# Nanobody substitutions against a YlxR family protein

The target was a YlxR family protein from a Deltaproteobacteria bacterium.

Target sequence: MSKSLQLRTCLGCGQRAPQPELVRLAAMPDGAIAADWRHRQPGRGGYLHQERSCWERFAARKGPVRSLQRSMSRAERQLLVARLRADSEL

Starting nanobody, numbered sequentially: QVQLQESGGGLVQAGGSLRLSCAASGRTDILYAMGWFRKAPGKEREFVAAIDLNEDDTYYADSVKGRFAFSRDNAKNTVYLQMNSLKPEDTAVYYCVAKRPGKGDISDPESYRYWGQGTQVTVSS

Predicted starting complex, target first:
């Protein structure tokens, strides 16, 4: 019996979507926020669609990210999105 | 890059068994799912089986449920499809597939970005 589908809110577009559609973001041991592809980091995560529009909306903001329980500067968001964009070319 | 290499196909008599393997290499950490589709001449690609790599949940097409079994070796980034009680209707080219997180049902071939070259399975009566 498969698990019930869990919905998460995309940090870019604000829409709820099934978790498999989204990339999980989590705090790494060094404190940086990065993609957690295998869902190995503990705690609550943030979620983003792998879509340019969602990346751009997220990177244009700054301040608190409630799902990650911390703030992220615009520079931090831009670096994360640049990494996600590079990974999407794989 | 993600590359997929299938093996284990061949010719087998009806009622027999084969075990397909698919080794993934490259940036396999970005994958959400791996699975198998098959294509017979004159038919569309058909979902066979898949696994959610984070939850280890397996999914099977109704036509193979109870006859095929999916497993994986995490240390080698390899998935296996044990095919038992084979029928002539199982004759097809079998493709290993993989996808990143994204839209599309796990049974939808359009949701899979990465495809192997395919391995022929032929079941004689």
């Amino acid at each position: 019996m498969s698990k019930s589908l869990q919905l998460r809110t995309c940090l870019g577009c604000g829409q709820r979507a099934p978790q498999p559609e989204l990339v999980r973001l989590a705090a790494m041991p060094d404190g940086a926020i990065a993609a957690d592809w295998r869902h190995r980091q503990p705690g609550r995560g943030g979620y983003l669609h792998q879509e340019r529009s969602c990346w751009e909306r997220f990177a244009a903001r700054k301040g608190p990210v409630r799902s990650l329980q911390r703030s992220m500067s615009r520079a931090e968001r831009q670096l994360l999105v640049a990494r996600l964009r590079a990974d999407s070319e794989l | 890059q993600v590359q997929l290499q299938e093996s284990g196909g061949g010719l087998v008599q009806a009622g027999g068994s084969l075990r397909l393997s698919c080794a993934a290499s490259g940036r396999t950490d970005i994958l959400y799912a791996m699975g198998w589709f098959r294509k017979a001449p004159g038919k569309e690609r058909e979902f066979v089986a898949a696994i959610d790599l984070n939850e280890d949940d397996t999914y099977y097409a109704d036509s193979v449920k109870g006859r095929f079994a999916f497993s994986r070796d995490n240390a080698k980034n390899t998935v296996y499809l044990q095919m038992n009680s084979l029928k002539p209707e199982d004759t097809a080219v079998y493709y290993c597939v993989a996808k990143r997180p994204g839209k599309g049902d796990i049974s939808d071939p359009e949701s899979y970005r990465y495809w192997g070259q395919g391995t022929q399975v032929t079941v004689s009566s």

All structures and binding outcomes here were predicted by computation, not measured.

## Round 1: D29F

The D29F substitution was predicted to compromise affinity severely. D29, in CDR1, had only grazed target W37 and R38. The variant could not be placed reliably, so the cost of exchanging carboxylate for ring went unexplained.

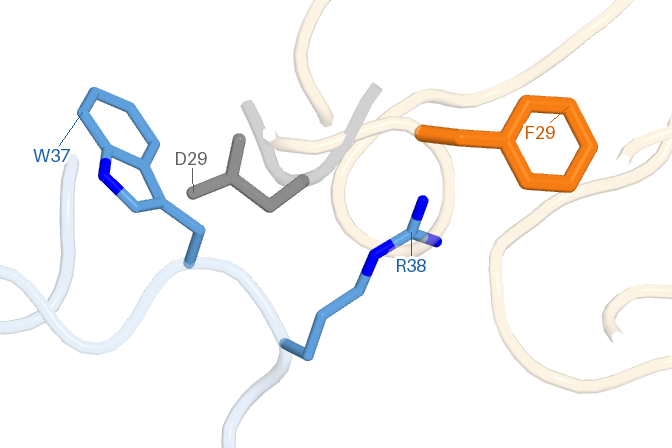
D29F near target W37 and R38, overlaid on the earlier pose, with the old side chain gray, the new orange and target residues blue. The close-ups each come from a single predicted structure, whose polar contacts are dashed; a bond that most other predictions lack is treated as absent in the text.

## Round 2: K103R

With K103R, the binder was predicted to outperform the starting design. In CDR3, lysine had rested against target E21 and formed a salt bridge with E51. Arginine bridged to both glutamates and hydrogen-bonded to H49, probably because its broad guanidinium group can serve several partners at once. This variant became the working design.

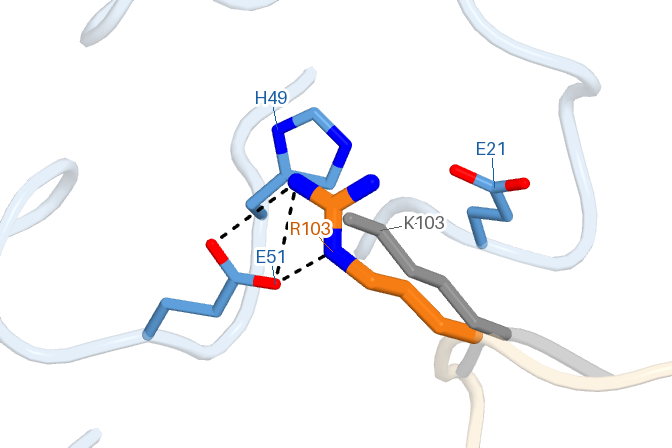
K103R with target E21, H49 and E51.

## Round 3: D29Y/I30L/Y59V

For the D29Y/I30L/Y59V variant, modelled binding was far worse. Binder I30 had lain against target W37 and L90, while D29 was peripheral and Y59, in CDR2, had no stable partner. No dependable pose emerged to distinguish their effects.

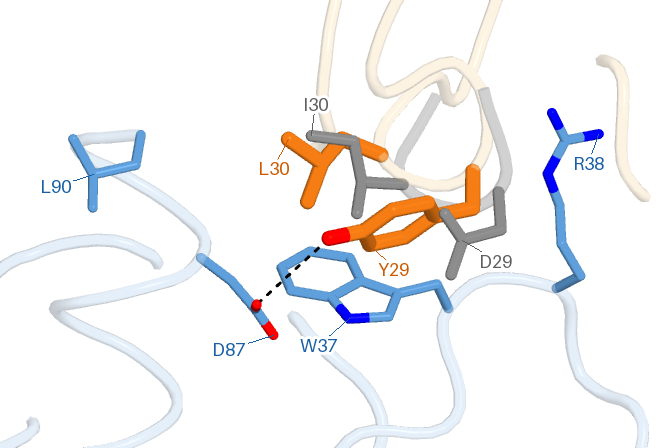
I30L and D29Y with target W37, R38, D87 and L90.

## Round 4: D29G/I30S/E55D

The D29G/I30S/E55D substitutions sharply reduced predicted affinity, and the pose became uncertain. Serine removed the hydrophobic side chain that had met target W37 and L90, a plausible cost. However, glycine also added flexibility to CDR1, and aspartate shortened a CDR2 residue that had brushed target K3 and Q19.

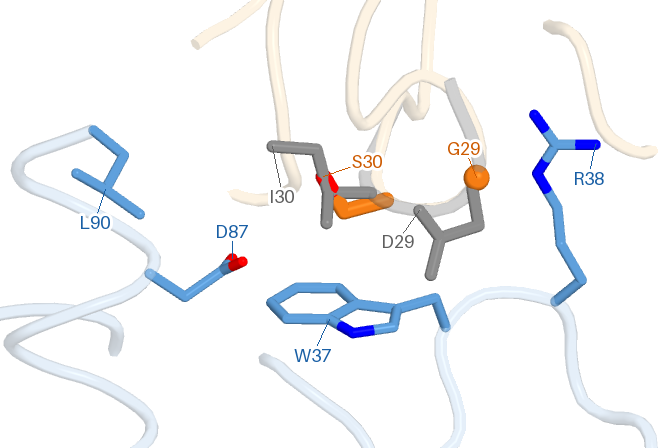
I30S and D29G with target W37, R38, D87 and L90.

## Round 5: D29Y/Y32A/Y59V

Carrying D29Y/Y32A/Y59V, the binder was predicted to outperform the working design by a wide margin, and replaced it. The pose shifted: Y29 settled against target W37, and V59 found a hydrophobic partner in L5. A32 kept the tyrosine's contact with target P20, which binder A33 and D52 now also reached, although R103 lost its salt bridge to target E21.

Round 3 had shared D29Y and Y59V, so the difference lay in keeping I30, shrinking Y32, or both. Alanine may have made room for the new pose.

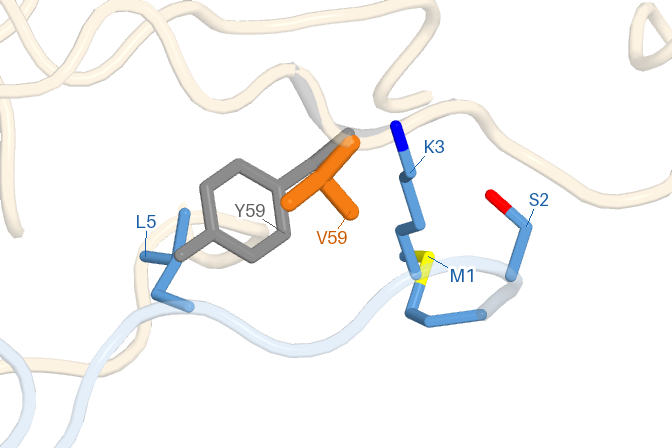
Y59V with target M1, S2, K3 and L5, the old binder overlaid on the new pose.

## Round 6: I30F/D57Y/R100K

The I30F/D57Y/R100K interface was predicted to bind worse. F30 still met target W37, and K100 preserved hydrogen bonds to the S88 and L90 backbone. Y57 exchanged a hydrogen bond to target Q6 for one to the S4 backbone and leaned on S4 and L5. Binder A33, G102 and R103 lost contacts around target P20 and E21, which may have outweighed the new packing.

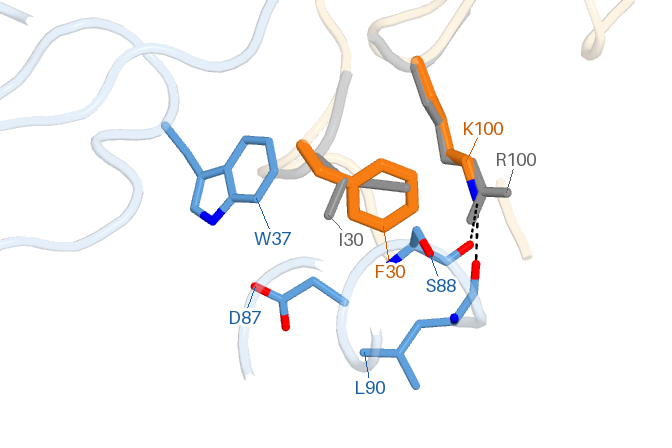
R100K and I30F with target W37, D87, S88 and L90.

## Round 7: L31G

The L31G substitution was expected to weaken binding greatly, and it left no reliable pose. L31 had scarcely touched target R38, so direct contact offered little explanation. Leucine may instead have supported the shape of CDR1.

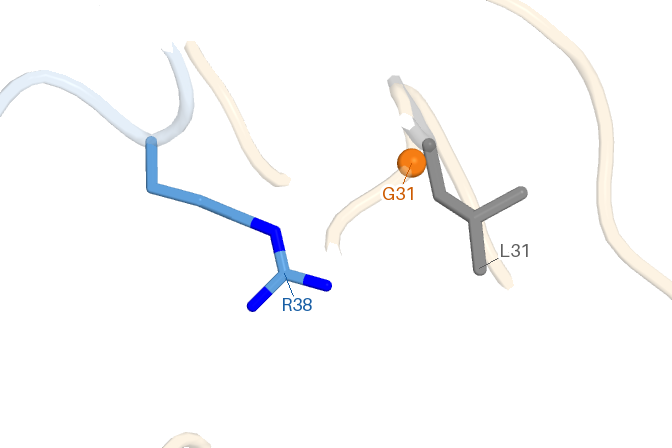
L31G near target R38, overlaid on the earlier pose.

## Round 8: K99T/G102D/R113S

With K99T/G102D/R113S in CDR3, the binder fell far short of the working design in predicted affinity. K99 had hydrogen-bonded to the backbone of target P20, G102 had paired backbone to backbone with P20 and E21, and R113 had only skimmed L90. Threonine's short reach or an acid beside E21 could have hurt, but the pose was too uncertain to tell.

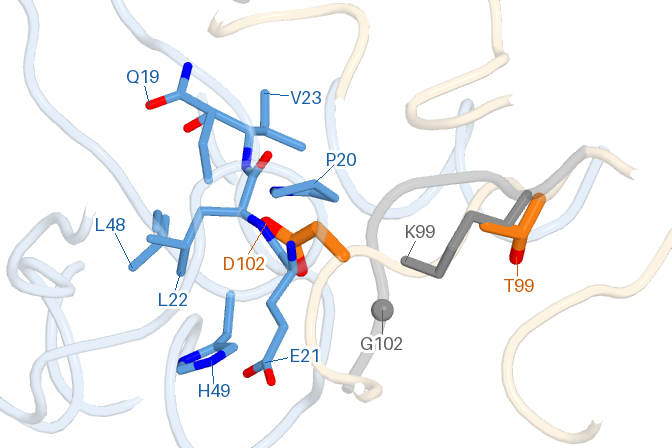
G102D and K99T, overlaid on the earlier pose, with the target stretch Q19 to V23, L48 and H49.

## Round 9: L53W

For the L53W variant, computed binding was much poorer. Tryptophan lay against target R38 as leucine had, but neighboring binder N54 lost its hydrogen bond to the R38 backbone. The bulkier ring may have disturbed the fit of CDR2.

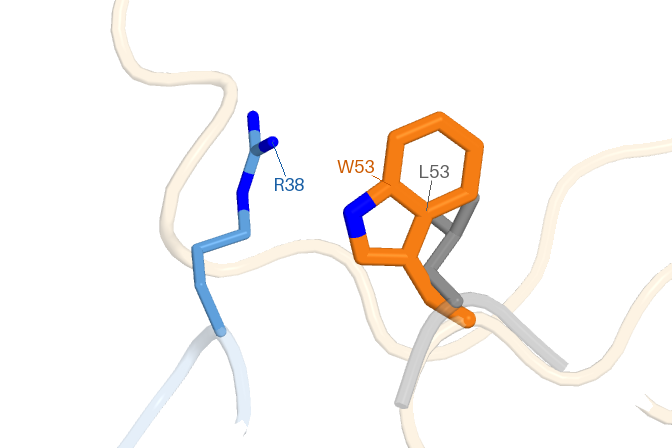
L53W with target R38.

## Round 10: I30R/E55D/R103K

The I30R/E55D/R103K substitutions caused a large drop in predicted affinity. The pose moved, although R30 stayed against target W37. D55 lost the glutamate's salt bridge to target R8 and its contacts with Q19 and H39. K103 merely brushed target E21, giving up Q15, H49 and E51. Both retained their charge, suggesting that reach and geometry also mattered.

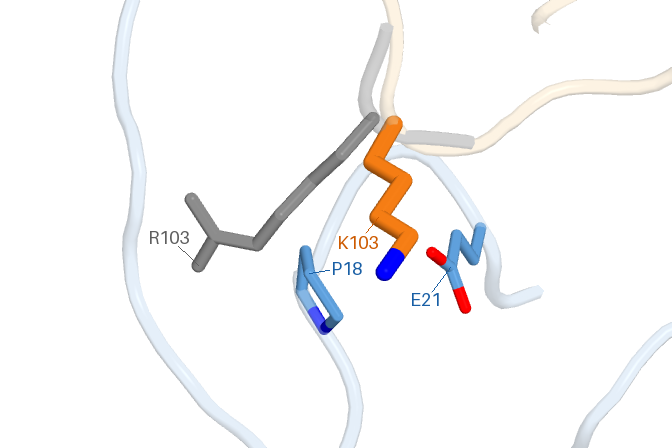
R103K with target P18 and E21, the old binder overlaid on the new pose.

## Round 11: R27Y/Y29W/G102A

With R27Y/Y29W/G102A, the binder was predicted to surpass the working design, and all three substitutions were carried forward. Y27 stayed against target L90 without the arginine's backbone hydrogen bond. W29 extended the tyrosine's contact with target W37 to D87 and L90. A102 remained hydrogen-bonded to the backbone of target E21, though not P20. The larger indole surface plausibly helped, but no variant isolated it.

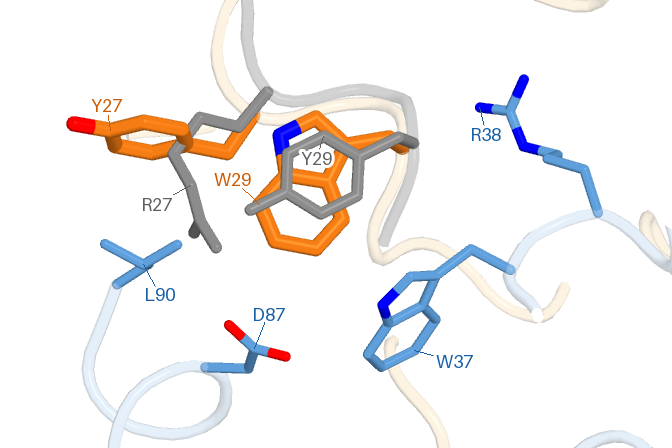
Y29W and R27Y with target W37, R38, D87 and L90.

## Round 12: L31E

The L31E interface was modelled as binding far worse, with no trustworthy pose. The leucine's slight contact with target R38 again explained little. Since glycine and glutamate both fared poorly, CDR1 may have needed a hydrophobic residue here for its own structure.

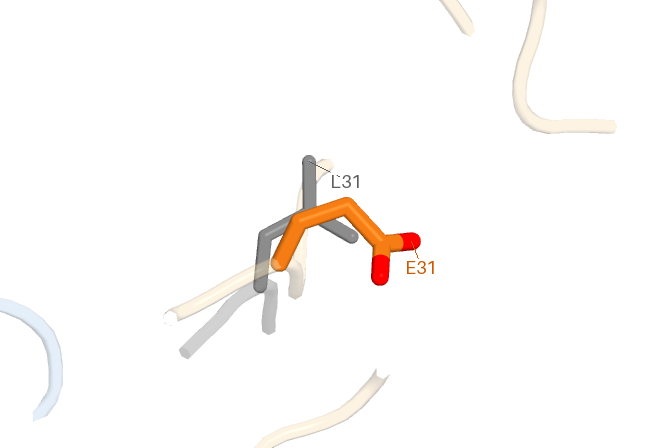
L31E overlaid on the earlier pose, with no target residue near enough to draw.

## Round 13: W29D/V59Y/R103K

The W29D/V59Y/R103K substitutions, each restoring a starting residue, severely compromised predicted affinity. D29 gained a salt bridge to target R38 but surrendered the packing on W37, D87 and L90. Y59 kept target L5 and added K3. K103 retained the bridge to target E51 but lost hydrogen bonds to Q15 and H49. The new contacts apparently did not repay these losses.

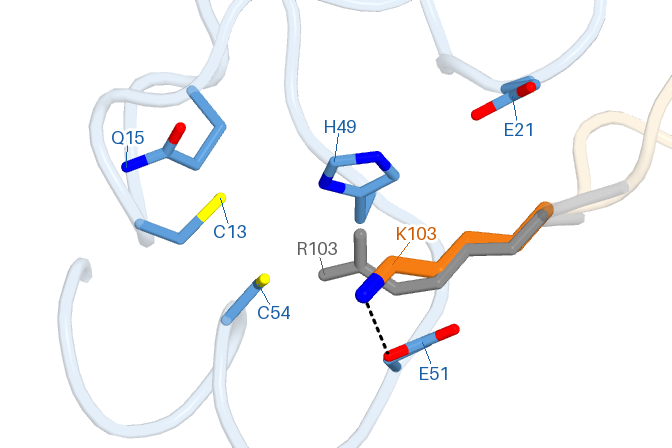
R103K with target C13, Q15, E21, H49, E51 and C54.

## Round 14: E55L/D57Y/K99E

Bearing E55L/D57Y/K99E, the binder was predicted to underperform the working design badly and could not be positioned with confidence. E55 had hydrogen-bonded to target H39, D57 had formed a salt bridge with K3, and K99 had bonded to the P20 backbone. Each replacement removed the group responsible, so any could have contributed.

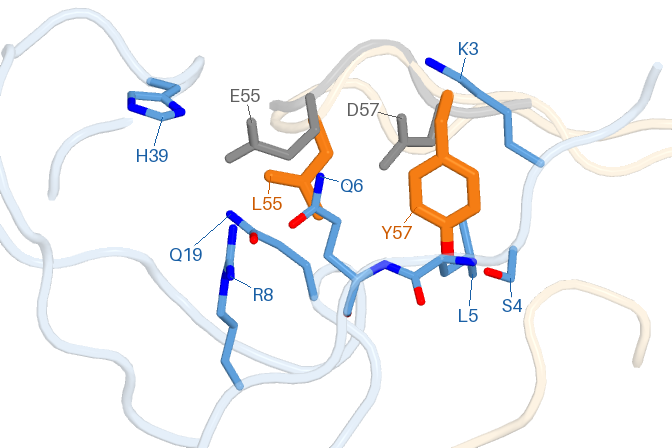
E55L and D57Y, overlaid on the earlier pose, with the target stretch K3 to Q6, R8, Q19 and H39.

## Round 15: I30T/V59I/K99P

For the I30T/V59I/K99P variant, predicted binding was much weaker and the pose unresolved. Threonine brought polarity to the contact with target W37, and isoleucine added bulk beside L5. Proline removed the amine available to bond with target P20 and may have distorted CDR3.

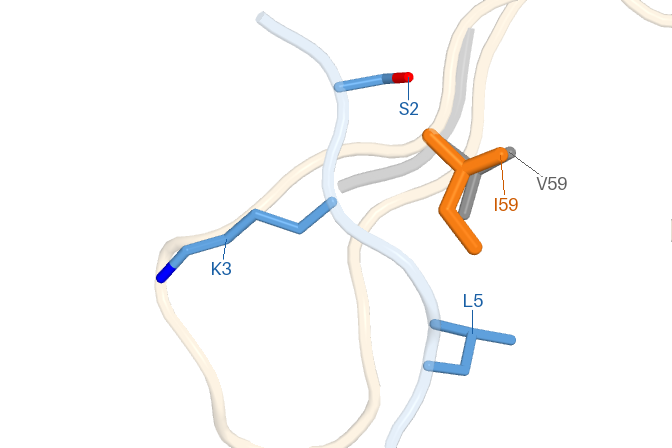
V59I with target S2, K3 and L5, overlaid on the earlier pose.

## Round 16: T58Q

The T58Q substitution left predicted affinity about the same and was not retained. Both residues hydrogen-bonded backbone to backbone with target K3, which probably made this CDR2 side chain less important.

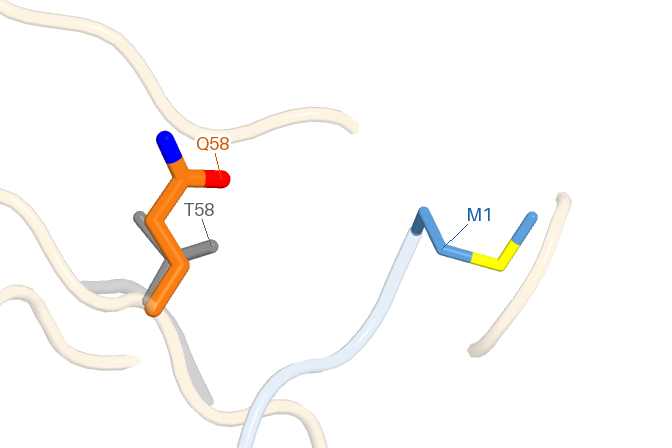
T58Q with target M1.

## Round 17: P101Y

With P101Y, the binder trailed the working design by a large predicted margin and had no credible pose. In CDR3, proline had nestled against target L22, V23 and W37. Tyrosine may have been too large for this hydrophobic site, and it also removed proline's restraint on the loop.

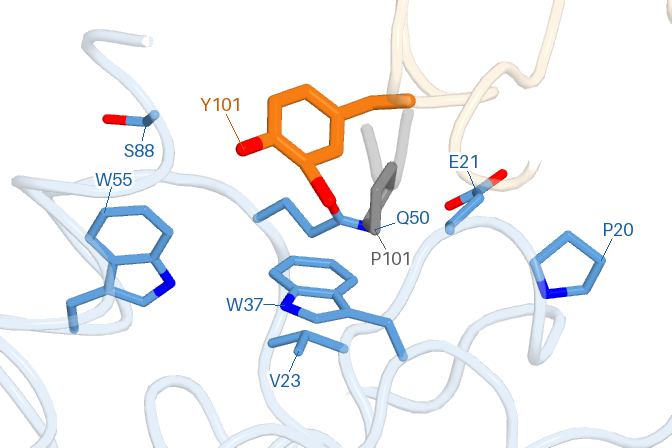
P101Y with target P20, E21, V23, W37, Q50, W55 and S88.

## Round 18: R103Y

The R103Y interface was computed to bind far worse. Tyrosine still lay against target H49 and E51 but lost the E51 salt bridge and the hydrogen bonds to Q15 and H49. Binder N54 and K99 also lost bonds to the target backbone. Packing alone seemed insufficient here.

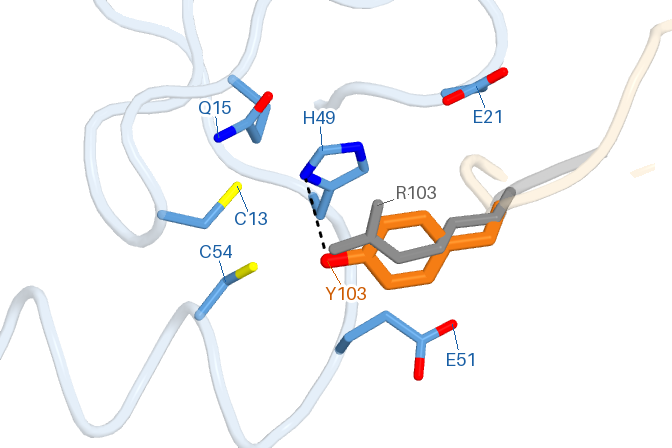
R103Y with target C13, Q15, E21, H49, E51 and C54.

## Round 19: Y27V/I30W/D57F

The Y27V/I30W/D57F substitutions greatly lowered predicted affinity. V27 nearly lost touch with target L90, while W30 spread from W37 to D87 and S88. F57 traded the salt bridge with target K3 for packing along K3, S4 and L5, and binder K99 lost its bond to P20. The added aromatic surface apparently failed to compensate.

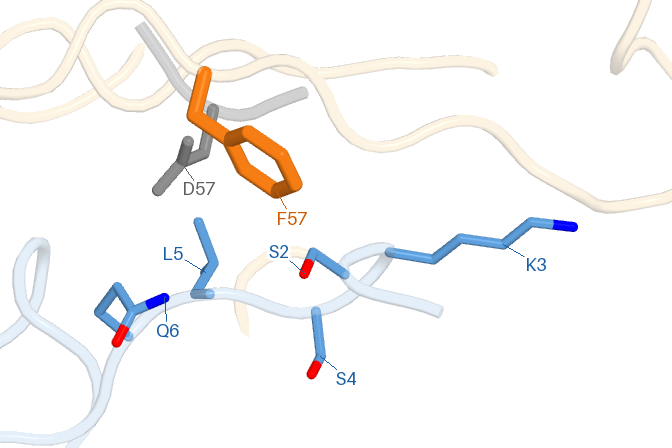
D57F with the target stretch S2 to Q6.

## What the target wants from a binder

The best design came from round 11 and carried R27Y/D29W/Y32A/Y59V/G102A/K103R. It was predicted to bind far better than the starting nanobody, with a confidently modelled interface.

Final sequence: QVQLQESGGGLVQAGGSLRLSCAASGYTWILAAMGWFRKAPGKEREFVAAIDLNEDDTVYADSVKGRFAFSRDNAKNTVYLQMNSLKPEDTAVYYCVAKRPARGDISDPESYRYWGQGTQVTVSS

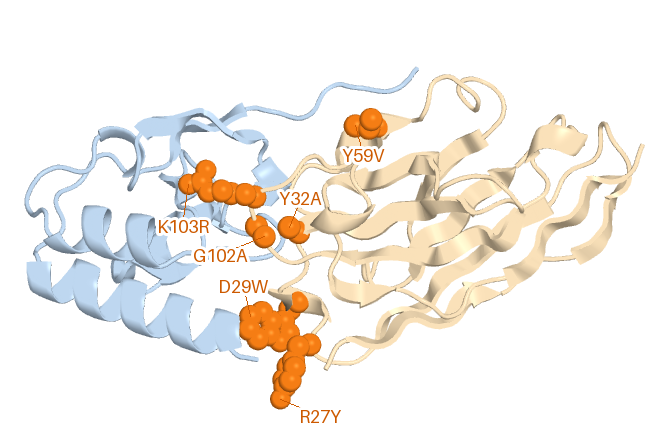
The final complex, with the target pale blue, the binder pale orange and side chains differing from the start as orange spheres.

The predictions favored hydrophobic cover for target W37 and L90, supplied by binder Y27, W29, I30 and P101. Aromatic character alone was insufficient at position 29, where the surrounding residues seemed to matter. Small A32 against target P20 and V59 against L5 belonged to the largest predicted gain, although neither was tested alone.

The clearest single preference was arginine at binder position 103, whose charge and hydrogen-bond donors suited target Q15, H49 and E51. The favored design also kept E55 for target H39, D57 for K3, and K99 for the P20 backbone, though these were only changed in combinations. Binder T28, N54, T58, R100 and A102 supplied further hydrogen bonds to the target backbone.

The predictions argued against added bulk at binder positions 53 and 101, lysine or tyrosine at 103, and glycine or glutamate at 31, despite that position's minimal contact. Every combination that replaced I30 or put an aromatic residue at 57 also fared worse. Extra surface was generally disfavored when it came at the cost of existing polar contacts in CDR2 and CDR3.